Student: Which surface of the target does this nanobody cover? The target is a DUF493 domain-containing protein, or possibly one domain of it.

Target sequence: MSPKDSNSYESLKERLDAHYTWPNVYLFKFIVPREQSNQVIELLDDTNLKEKYSAKGRFVSFSCEKLVQSSDEVIALYRLMEKIPGIITL

Starting nanobody: QVQLQESGGGLVQAGGSLRLSCAASEHSFNIALVGWFRQAPGKEREFVAAIQRILGIPYYADSVKGRFTISRDNAKRTQYLQMSSLKPEDTAVYYCAARSPYYDDDGPFSFDYWGQGTQVTVSS

Computed backbone of the complex, before any changes:
């Protein structure tokens, strides 16, 4: 199995670099179960973090725009956030 | 306005494979996920799989992990669901769906654009 066939983050870097120019303002958006909301707030640590609860309150979406210098910075945040149980990256 | 059209459904033997396709009428900067739901007779619609539109990050329901693979072809505005090792309990109408990044109703499985559905029947 080659790295290109199985390595989602290397393929992600190529797609980010094809789609964006750097530096750029990147929109990060995640949805998590409500019980994980404090973990997201701590990890993102952003005064402009926007939160919105789902209609039944079981999920919360988080949005923030960050100036990023490279695709590697986007991937680094995604790798950190992927550890949160039930997280969906938008 | 996004319009979604499914194809590729049909009758297949247990253990077999099918590939579903979903074509979108246009791309929108505001589409974050495209995916599949299914509804069996007498049951509620359930999430099957989704793929992040630009970046290709996939998500799967536990019931289909390892058997189904979602993929996309952005040039053709098309996404695919490759279904393998099919079981009779996979029999359902399969719906293509799309979610905008700002659509926050009922959590991550609430999608705001829907196709008409395609029947998949898995015989034992």
């Amino acid at each position: 199995m080659s790295p290109k066939d199985s390595n989602s983050y290397e393929s992600l870097k190529e797609r980010l670099d094809a789609h964006y120019t750097w530096p750029n303002v990147y929109l990060f958006k995640f949805i998590v179960p409500r019980e994980q909301s404090n973990q997201v707030i701590e990890l993102l640590d952003d005064t402009n973090l926007k939160e919105k609860y789902s209609a039944k309150g079981r999920f919360v979406s988080f949005s923030c725009e960050k100036l990023v210098q490279s695709s590697d910075e986007v991937i680094a945040l995604y790798r950190l956030m992927e550890k949160i149980p039930g997280i969906i990256t938008l | 306005q996004v319009q979604l059209q499914e194809s590729g459904g049909g009758l297949v033997q247990a253990g077999g494979s099918l590939r579903l396709s979903c074509a979108a009428s246009e791309h929108s900067f505001n589409i974050a996920l495209v995916g599949w739901f299914r509804q069996a007779p007498g049951k509620e619609r359930e999430f099957v799989a989704a793929i992040q539109r630009i970046l290709g990050i996939p998500y799967y329901a536990d019931s289909v992990k390892g058997r189904f693979t979602i993929s996309r072809d952005n040039a053709k505005r098309t996404q695919y669901l490759q279904m393998s090792s099919l079981k009779p309990e996979d029999t359902a109408v399969y719906y293509c769906a799309a979610r905008s990044p700002y659509y926050d109703d009922d959590g991550p499985f609430s999608f705001d654009y829907w196709g008409q559905g395609t029947q998949v029947t898995v015989s034992s």

Tutor: It spans a helical patch around target L12, R15 and H19, strands carrying K29 and K52, and the tail from I88 to L90, with each chain numbered sequentially. Every structure and binding effect here comes from computation, without experimental measurement. Each variant is compared with the parent sequence, the best design so far.

Student: What does A32Y/D104I do? In the binder, CDR1's A32 touches target L90, while CDR3's D104 forms a salt bridge with target K29 and rests against K52.

Tutor: It is predicted to diminish binding, and no reliable pose emerges. Crowding by tyrosine or loss of the salt bridge could be responsible, but the pair cannot separate them.

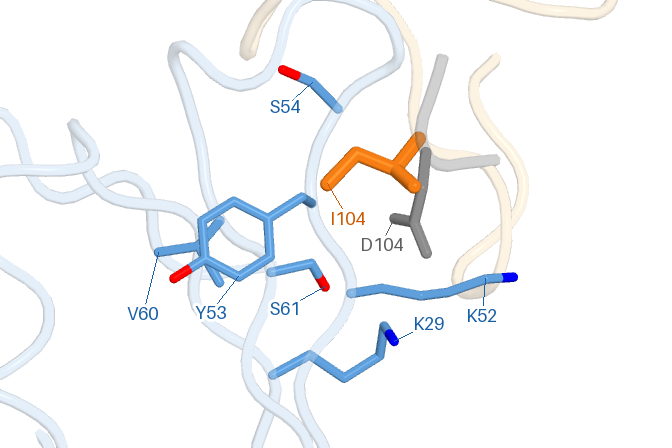
D104I near target K29, K52 and S61, with the old side chain gray, the new one orange and target residues blue. Each close-up shows one of several predicted models, with close polar atoms joined by dashes; the discussion ignores those that don't recur across predictions.

Student: And F109W in CDR3, where the phenylalanine has no consistent target contact?

Tutor: The modelled interaction gets stronger, so F109W enters the parent sequence. Tryptophan rests against target I88, suggesting that its larger ring reaches a hydrophobic surface that phenylalanine misses.

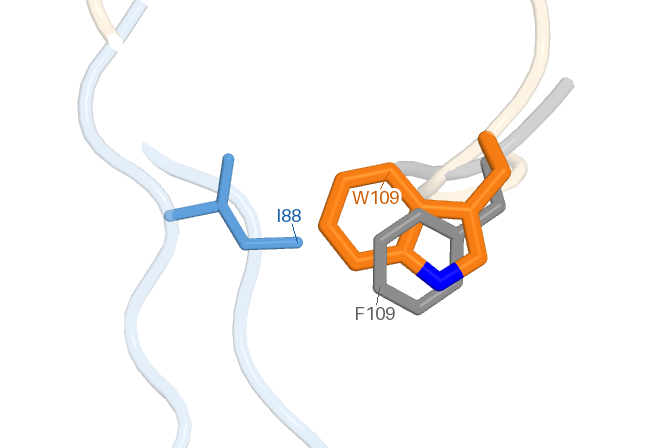
F109W beside target I88.

Student: Binder Y103 makes a backbone hydrogen bond with target K29. What about Y103I?

Tutor: This mutation is predicted to diminish binding. Isoleucine meets target I31, S61 and L90, but the nanobody shifts, separating binder L55 from target T89 and binder Y102 from target L27. The local gain apparently comes at the expense of the wider fit.

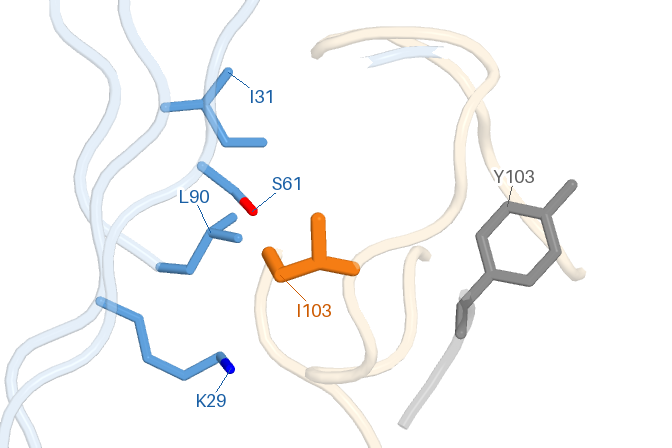
Y103I near target K29, I31, S61 and L90, with the old binder laid onto the new pose.

Student: How does D106L/P108G fare? Binder D106 lies against target K52, Y53 and S54, with a salt bridge to K52 and a hydrogen bond to S61. Binder P108 touches target F59.

Tutor: The modelled interaction gets much weaker, leaving no trustworthy pose. Leucine cannot make aspartate's polar contacts, and glycine may loosen a loop that proline stiffens. Either could contribute.

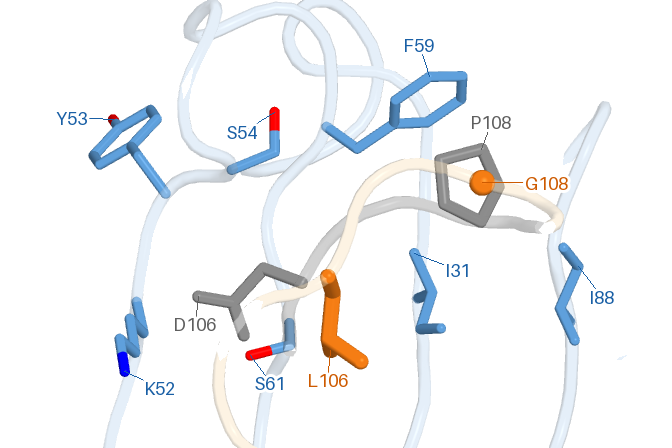
D106L/P108G near target K52, Y53, S54, F59 and S61.

Student: What if that proline against target F59 changes alone, as P108W?

Tutor: That is predicted to diminish binding sharply, and the nanobody cannot be placed reliably. Tryptophan may be too bulky here, or CDR3 may need proline's restricted backbone.

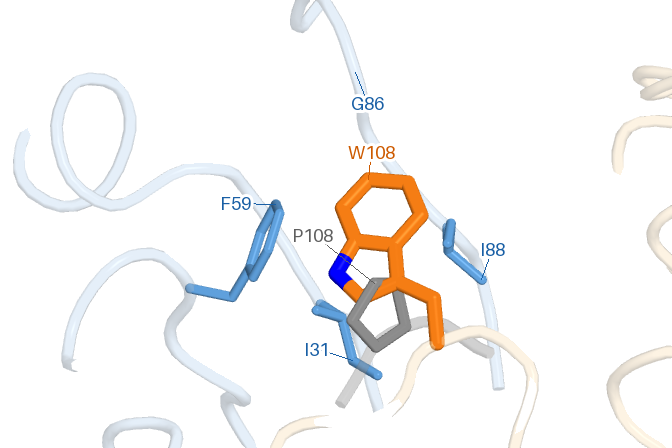
P108W near target I31, F59 and I88.

Student: In CDR2, Q52 touches target T89, and binder R53 sits near the similarly charged target R15. What follows from Q52E/R53S?

Tutor: The pair is predicted to boost binding and joins the parent sequence. E52 keeps the contact with target T89 and hydrogen-bonds to its backbone, while S53 only grazes target R15. In CDR1, S28 gains a hydrogen bond to target R15, and F29 reaches target L12 and Y20. Relief of charge repulsion and the added contacts are plausible reasons, though neither mutation can take sole credit.

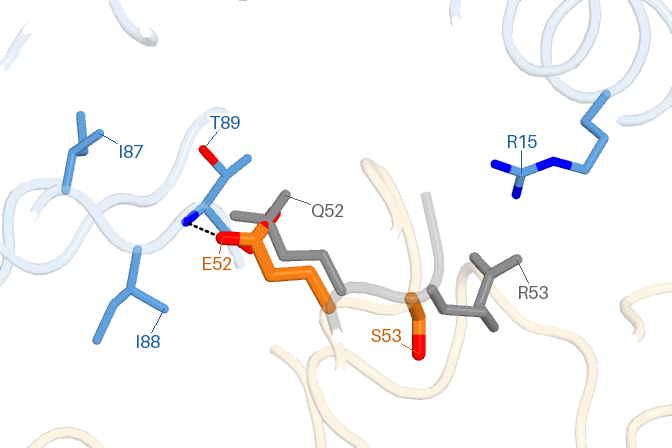
Q52E/R53S near target R15, I88 and T89.

Student: Binder Y102 leans on target L27. Does Y102D matter?

Tutor: Predicted binding is about the same, so the parent sequence stays. Aspartate merely brushes target K29, and binder F29 loses target L12. The aromatic ring seems dispensable, unless attraction to the lysine offsets its loss.

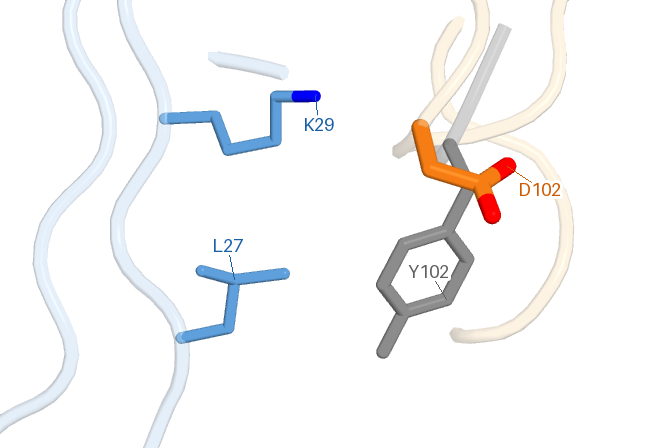
Y102D near target L27 and K29.

Student: CDR2's L55 nestles among target P3, Y9, Y78 and T89. What happens with L55Y?

Tutor: The modelled interaction becomes far weaker. There is no dependable pose to inspect, but a rigid aromatic ring may not fit the space that leucine fills.

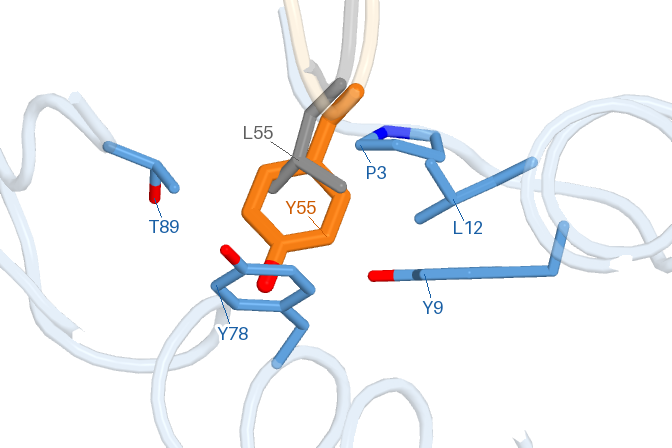
L55Y laid onto the earlier design's pose, near target P3, Y9, L12, Y78 and T89.

Student: And L55Q, replacing the same leucine in that pocket?

Tutor: It too is predicted to diminish binding greatly. Glutamine contacts target K4 and Y9, hydrogen-bonding to the latter. Meanwhile, binder S28 and E52 lose their hydrogen bonds to the target, and binder F29 leaves target L12. Together, the two variants suggest that this pocket prefers a nonpolar side chain of moderate size.

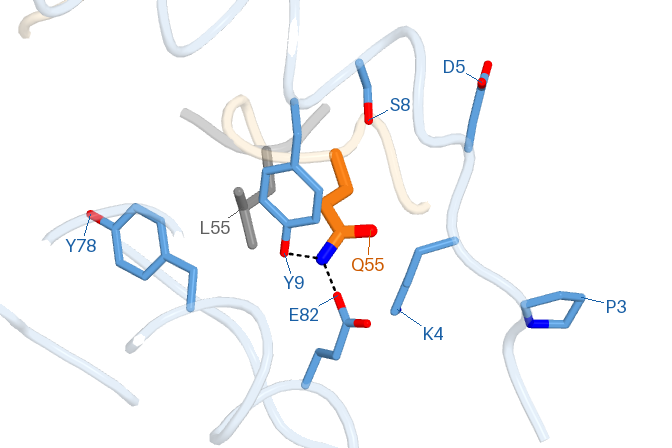
L55Q near target P3, K4, Y9 and Y78.

Student: What about S28D/F29N? Binder S28 hydrogen-bonds to target R15, and binder F29 lies across target L12, R15, L16, H19 and Y20.

Tutor: The modelled interaction gets weaker. Neither new residue holds a steady contact, so aspartate forms no lasting salt bridge with target R15. Losing the ring's broad coverage of the helical patch is a likely cost, though the lost hydrogen bond may matter too.

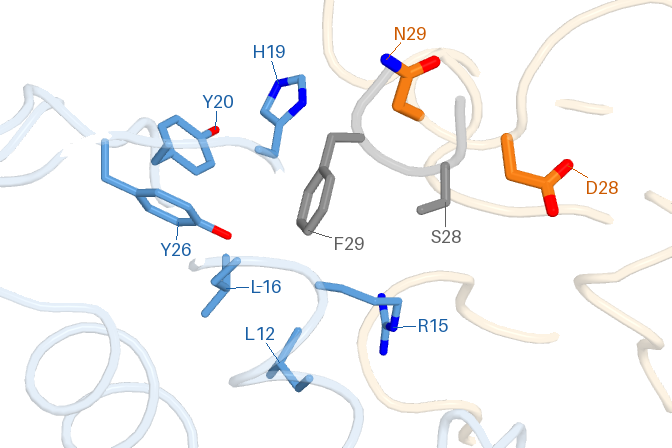
S28D/F29N near target L12, R15, L16, H19 and Y20.

Student: In the current parent sequence, D106 touches target S54 and A55 and hydrogen-bonds to the A55 backbone. What does D106A do?

Tutor: It is predicted to boost binding and is carried forward. Alanine settles against target Y53, S54, V60 and S61. A methyl group probably fits close to these strands without the cost of stripping water from a charge.

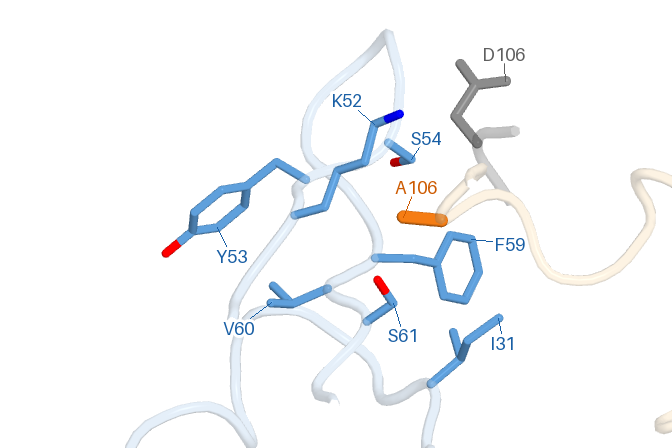
D106A near target Y53, S54, V60 and S61.

Student: How about P101R/D112E in CDR3? P101 makes a backbone hydrogen bond with target K29, and binder D112 has no regular partner on the target.

Tutor: The modelled interaction is essentially unchanged, and the pair is not kept. R101 retains that bond, hydrogen-bonds to the backbones of target L27 and L90, and rests on L90, while binder E112 remains unengaged. However, binder S28 loses its bond to target R15, and binder R99 leaves target K29 and L90, so gains and losses may cancel.

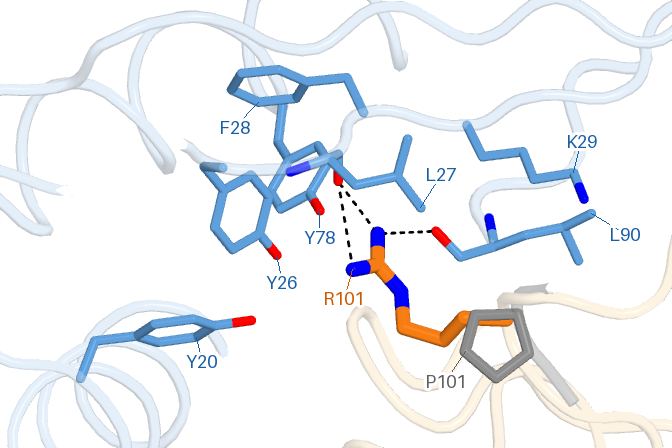
P101R near target L27, K29 and L90.

Student: Binder R99 touches target L90 and lies near the positive target K29. What if it changes along with that backbone-bonded proline, as R99L/P101R?

Tutor: This variant is predicted to diminish binding. L99 still touches target L90, and R101 makes the same contacts as before. Further along the loop, binder A106 loses target S54 and S61, and binder P108 loses target I88, hinting that CDR3 sits less snugly.

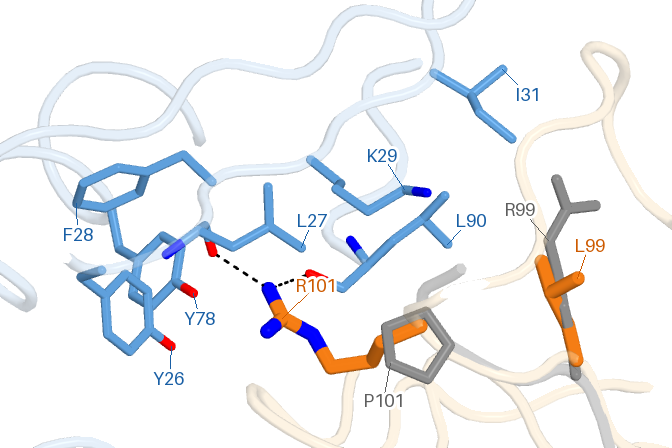
R99L/P101R near target L27, K29, I31 and L90.

Student: And R99L alone, removing the charge near target K29 from the residue that touches target L90?

Tutor: The modelled interaction gets much weaker. Leucine keeps the L90 contact, but binder A106 again parts from target S54 and S61. Those changes hardly explain so large a drop. Arginine may support the loop's shape despite the nearby like charge, and P101R appears to have cushioned its loss in the previous variant.

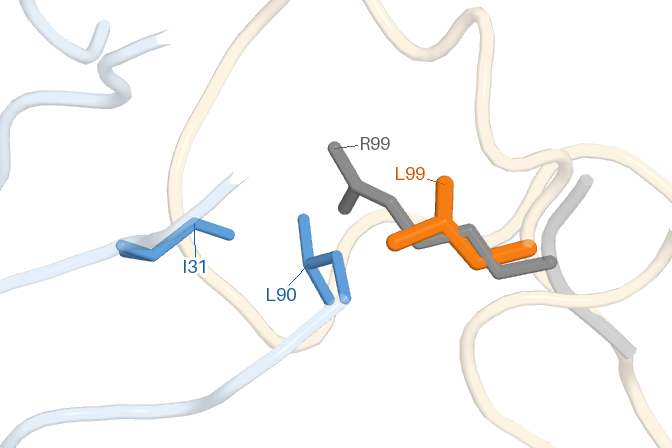
R99L near target I31 and L90.

Student: What comes of F29P/G107V? Binder F29 now covers target R15, L16, H19 and Y20, while CDR3's G107 just skims target I31 and S54.

Tutor: Binding is predicted to diminish. Proline makes no stable contact, and valine still only skims the same residues. The nanobody moves, bringing its I54 onto target H19 and Y20 and its L55 onto target L12. Binder S28 and E52 lose their hydrogen bonds, and binder A32 loses target L90. This fits an anchoring role for F29, although valine's share is unknown.

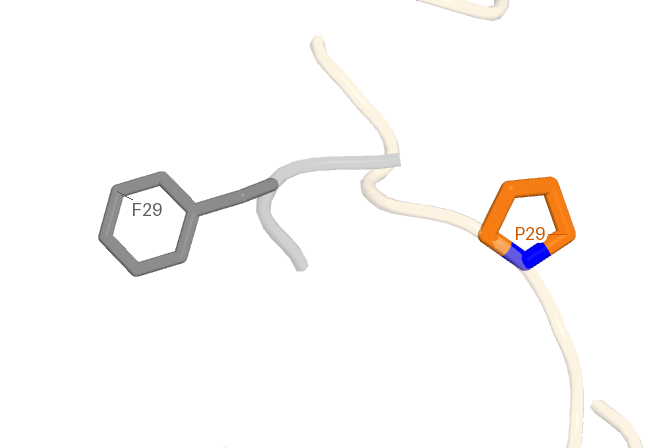
F29P with the old binder laid onto the new pose and no target residue close enough to draw.

Student: CDR2's I57 touches target P3, and binder R99 still sits by target L90 and K29. What about I57R/R99S?

Tutor: Here the modelled interaction weakens. R57 hydrogen-bonds to target T89, but S99 has no lasting contact. Binder A106 loses target S61, and binder P108 loses target I88. The resemblance to the leucine variants at position 99 suggests a disturbed CDR3, though I57R could contribute.

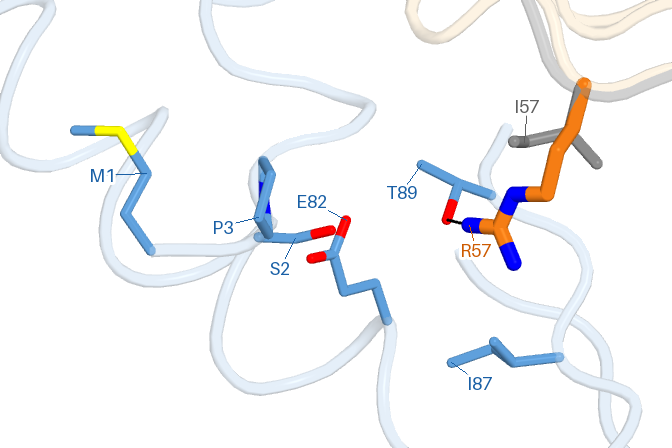
I57R near target P3, I87 and T89.

Student: And R99G/Y103T, changing that arginine beside target L90 and the tyrosine whose backbone bonds to target K29?

Tutor: The pair is predicted to diminish binding severely, with no credible pose. Removing both large side chains may deprive CDR3 of support, but their separate effects are unresolved.

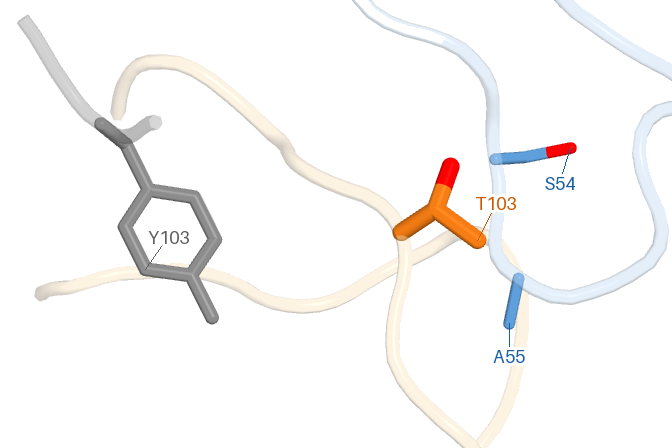
Y103T laid onto the earlier design's pose, near target S54 and A55.

Student: Binder P108 now rests against target F59 and I88. What does P108E do?

Tutor: The modelled interaction gets weaker. Glutamate keeps target F59 but loses I88, while binder A106 trades target S61 for K52. A charge probably suits this hydrophobic patch poorly, and every replacement tried here is consistent with a preference for compact, rigid proline.

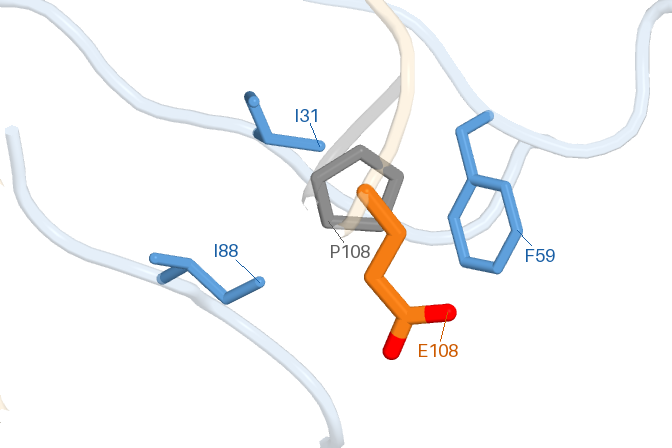
P108E near target I31, F59 and I88.

Student: Which design comes out best overall?

Tutor: The one carrying Q52E/R53S/D106A/F109W. Its modelled interaction is far stronger than the starting nanobody's, and its interface is predicted with confidence.

Final sequence: QVQLQESGGGLVQAGGSLRLSCAASEHSFNIALVGWFRQAPGKEREFVAAIESILGIPYYADSVKGRFTISRDNAKRTQYLQMSSLKPEDTAVYYCAARSPYYDDAGPWSFDYWGQGTQVTVSS

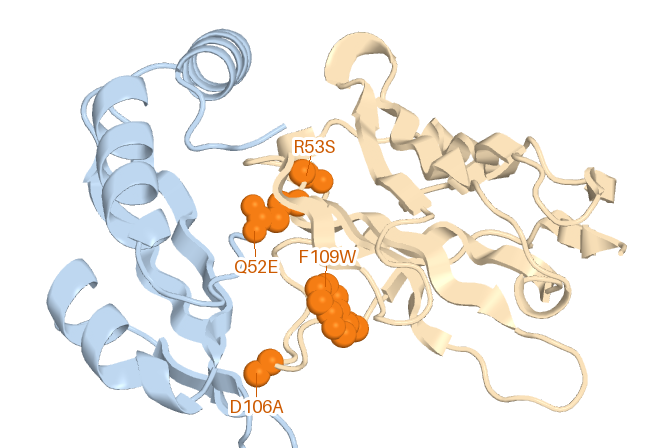
The whole final complex, with the target pale blue, the binder pale orange and side chains that differ from the start as orange spheres.

Student: So what does this target want from a binder?

Tutor: The predictions favor nonpolar side chains sized to each patch. On the helical side, that means aromatic F29 over target L16, H19 and Y20, and aliphatic L55 among target P3, Y9 and Y78. In CDR3, it means small A106 against the strands, rigid P108 on target F59 and I88, and large W109 reaching target I88.

They also favor binder E52 and S53 together, which provide a hydrogen bond to the target's tail and remove a positive charge near target R15. Binder R99 is worth keeping despite its proximity to target K29. The best design also retains backbone bonds from its P101 and Y103 to target K29 and a salt bridge from its D104 to target K52, whereas binder position 102 appears more tolerant.

The predictions argue against bulky or polar residues at binder position 55, against replacing R99 or P108, and against gaining a local contact at the price of unsettling the rest of the interface.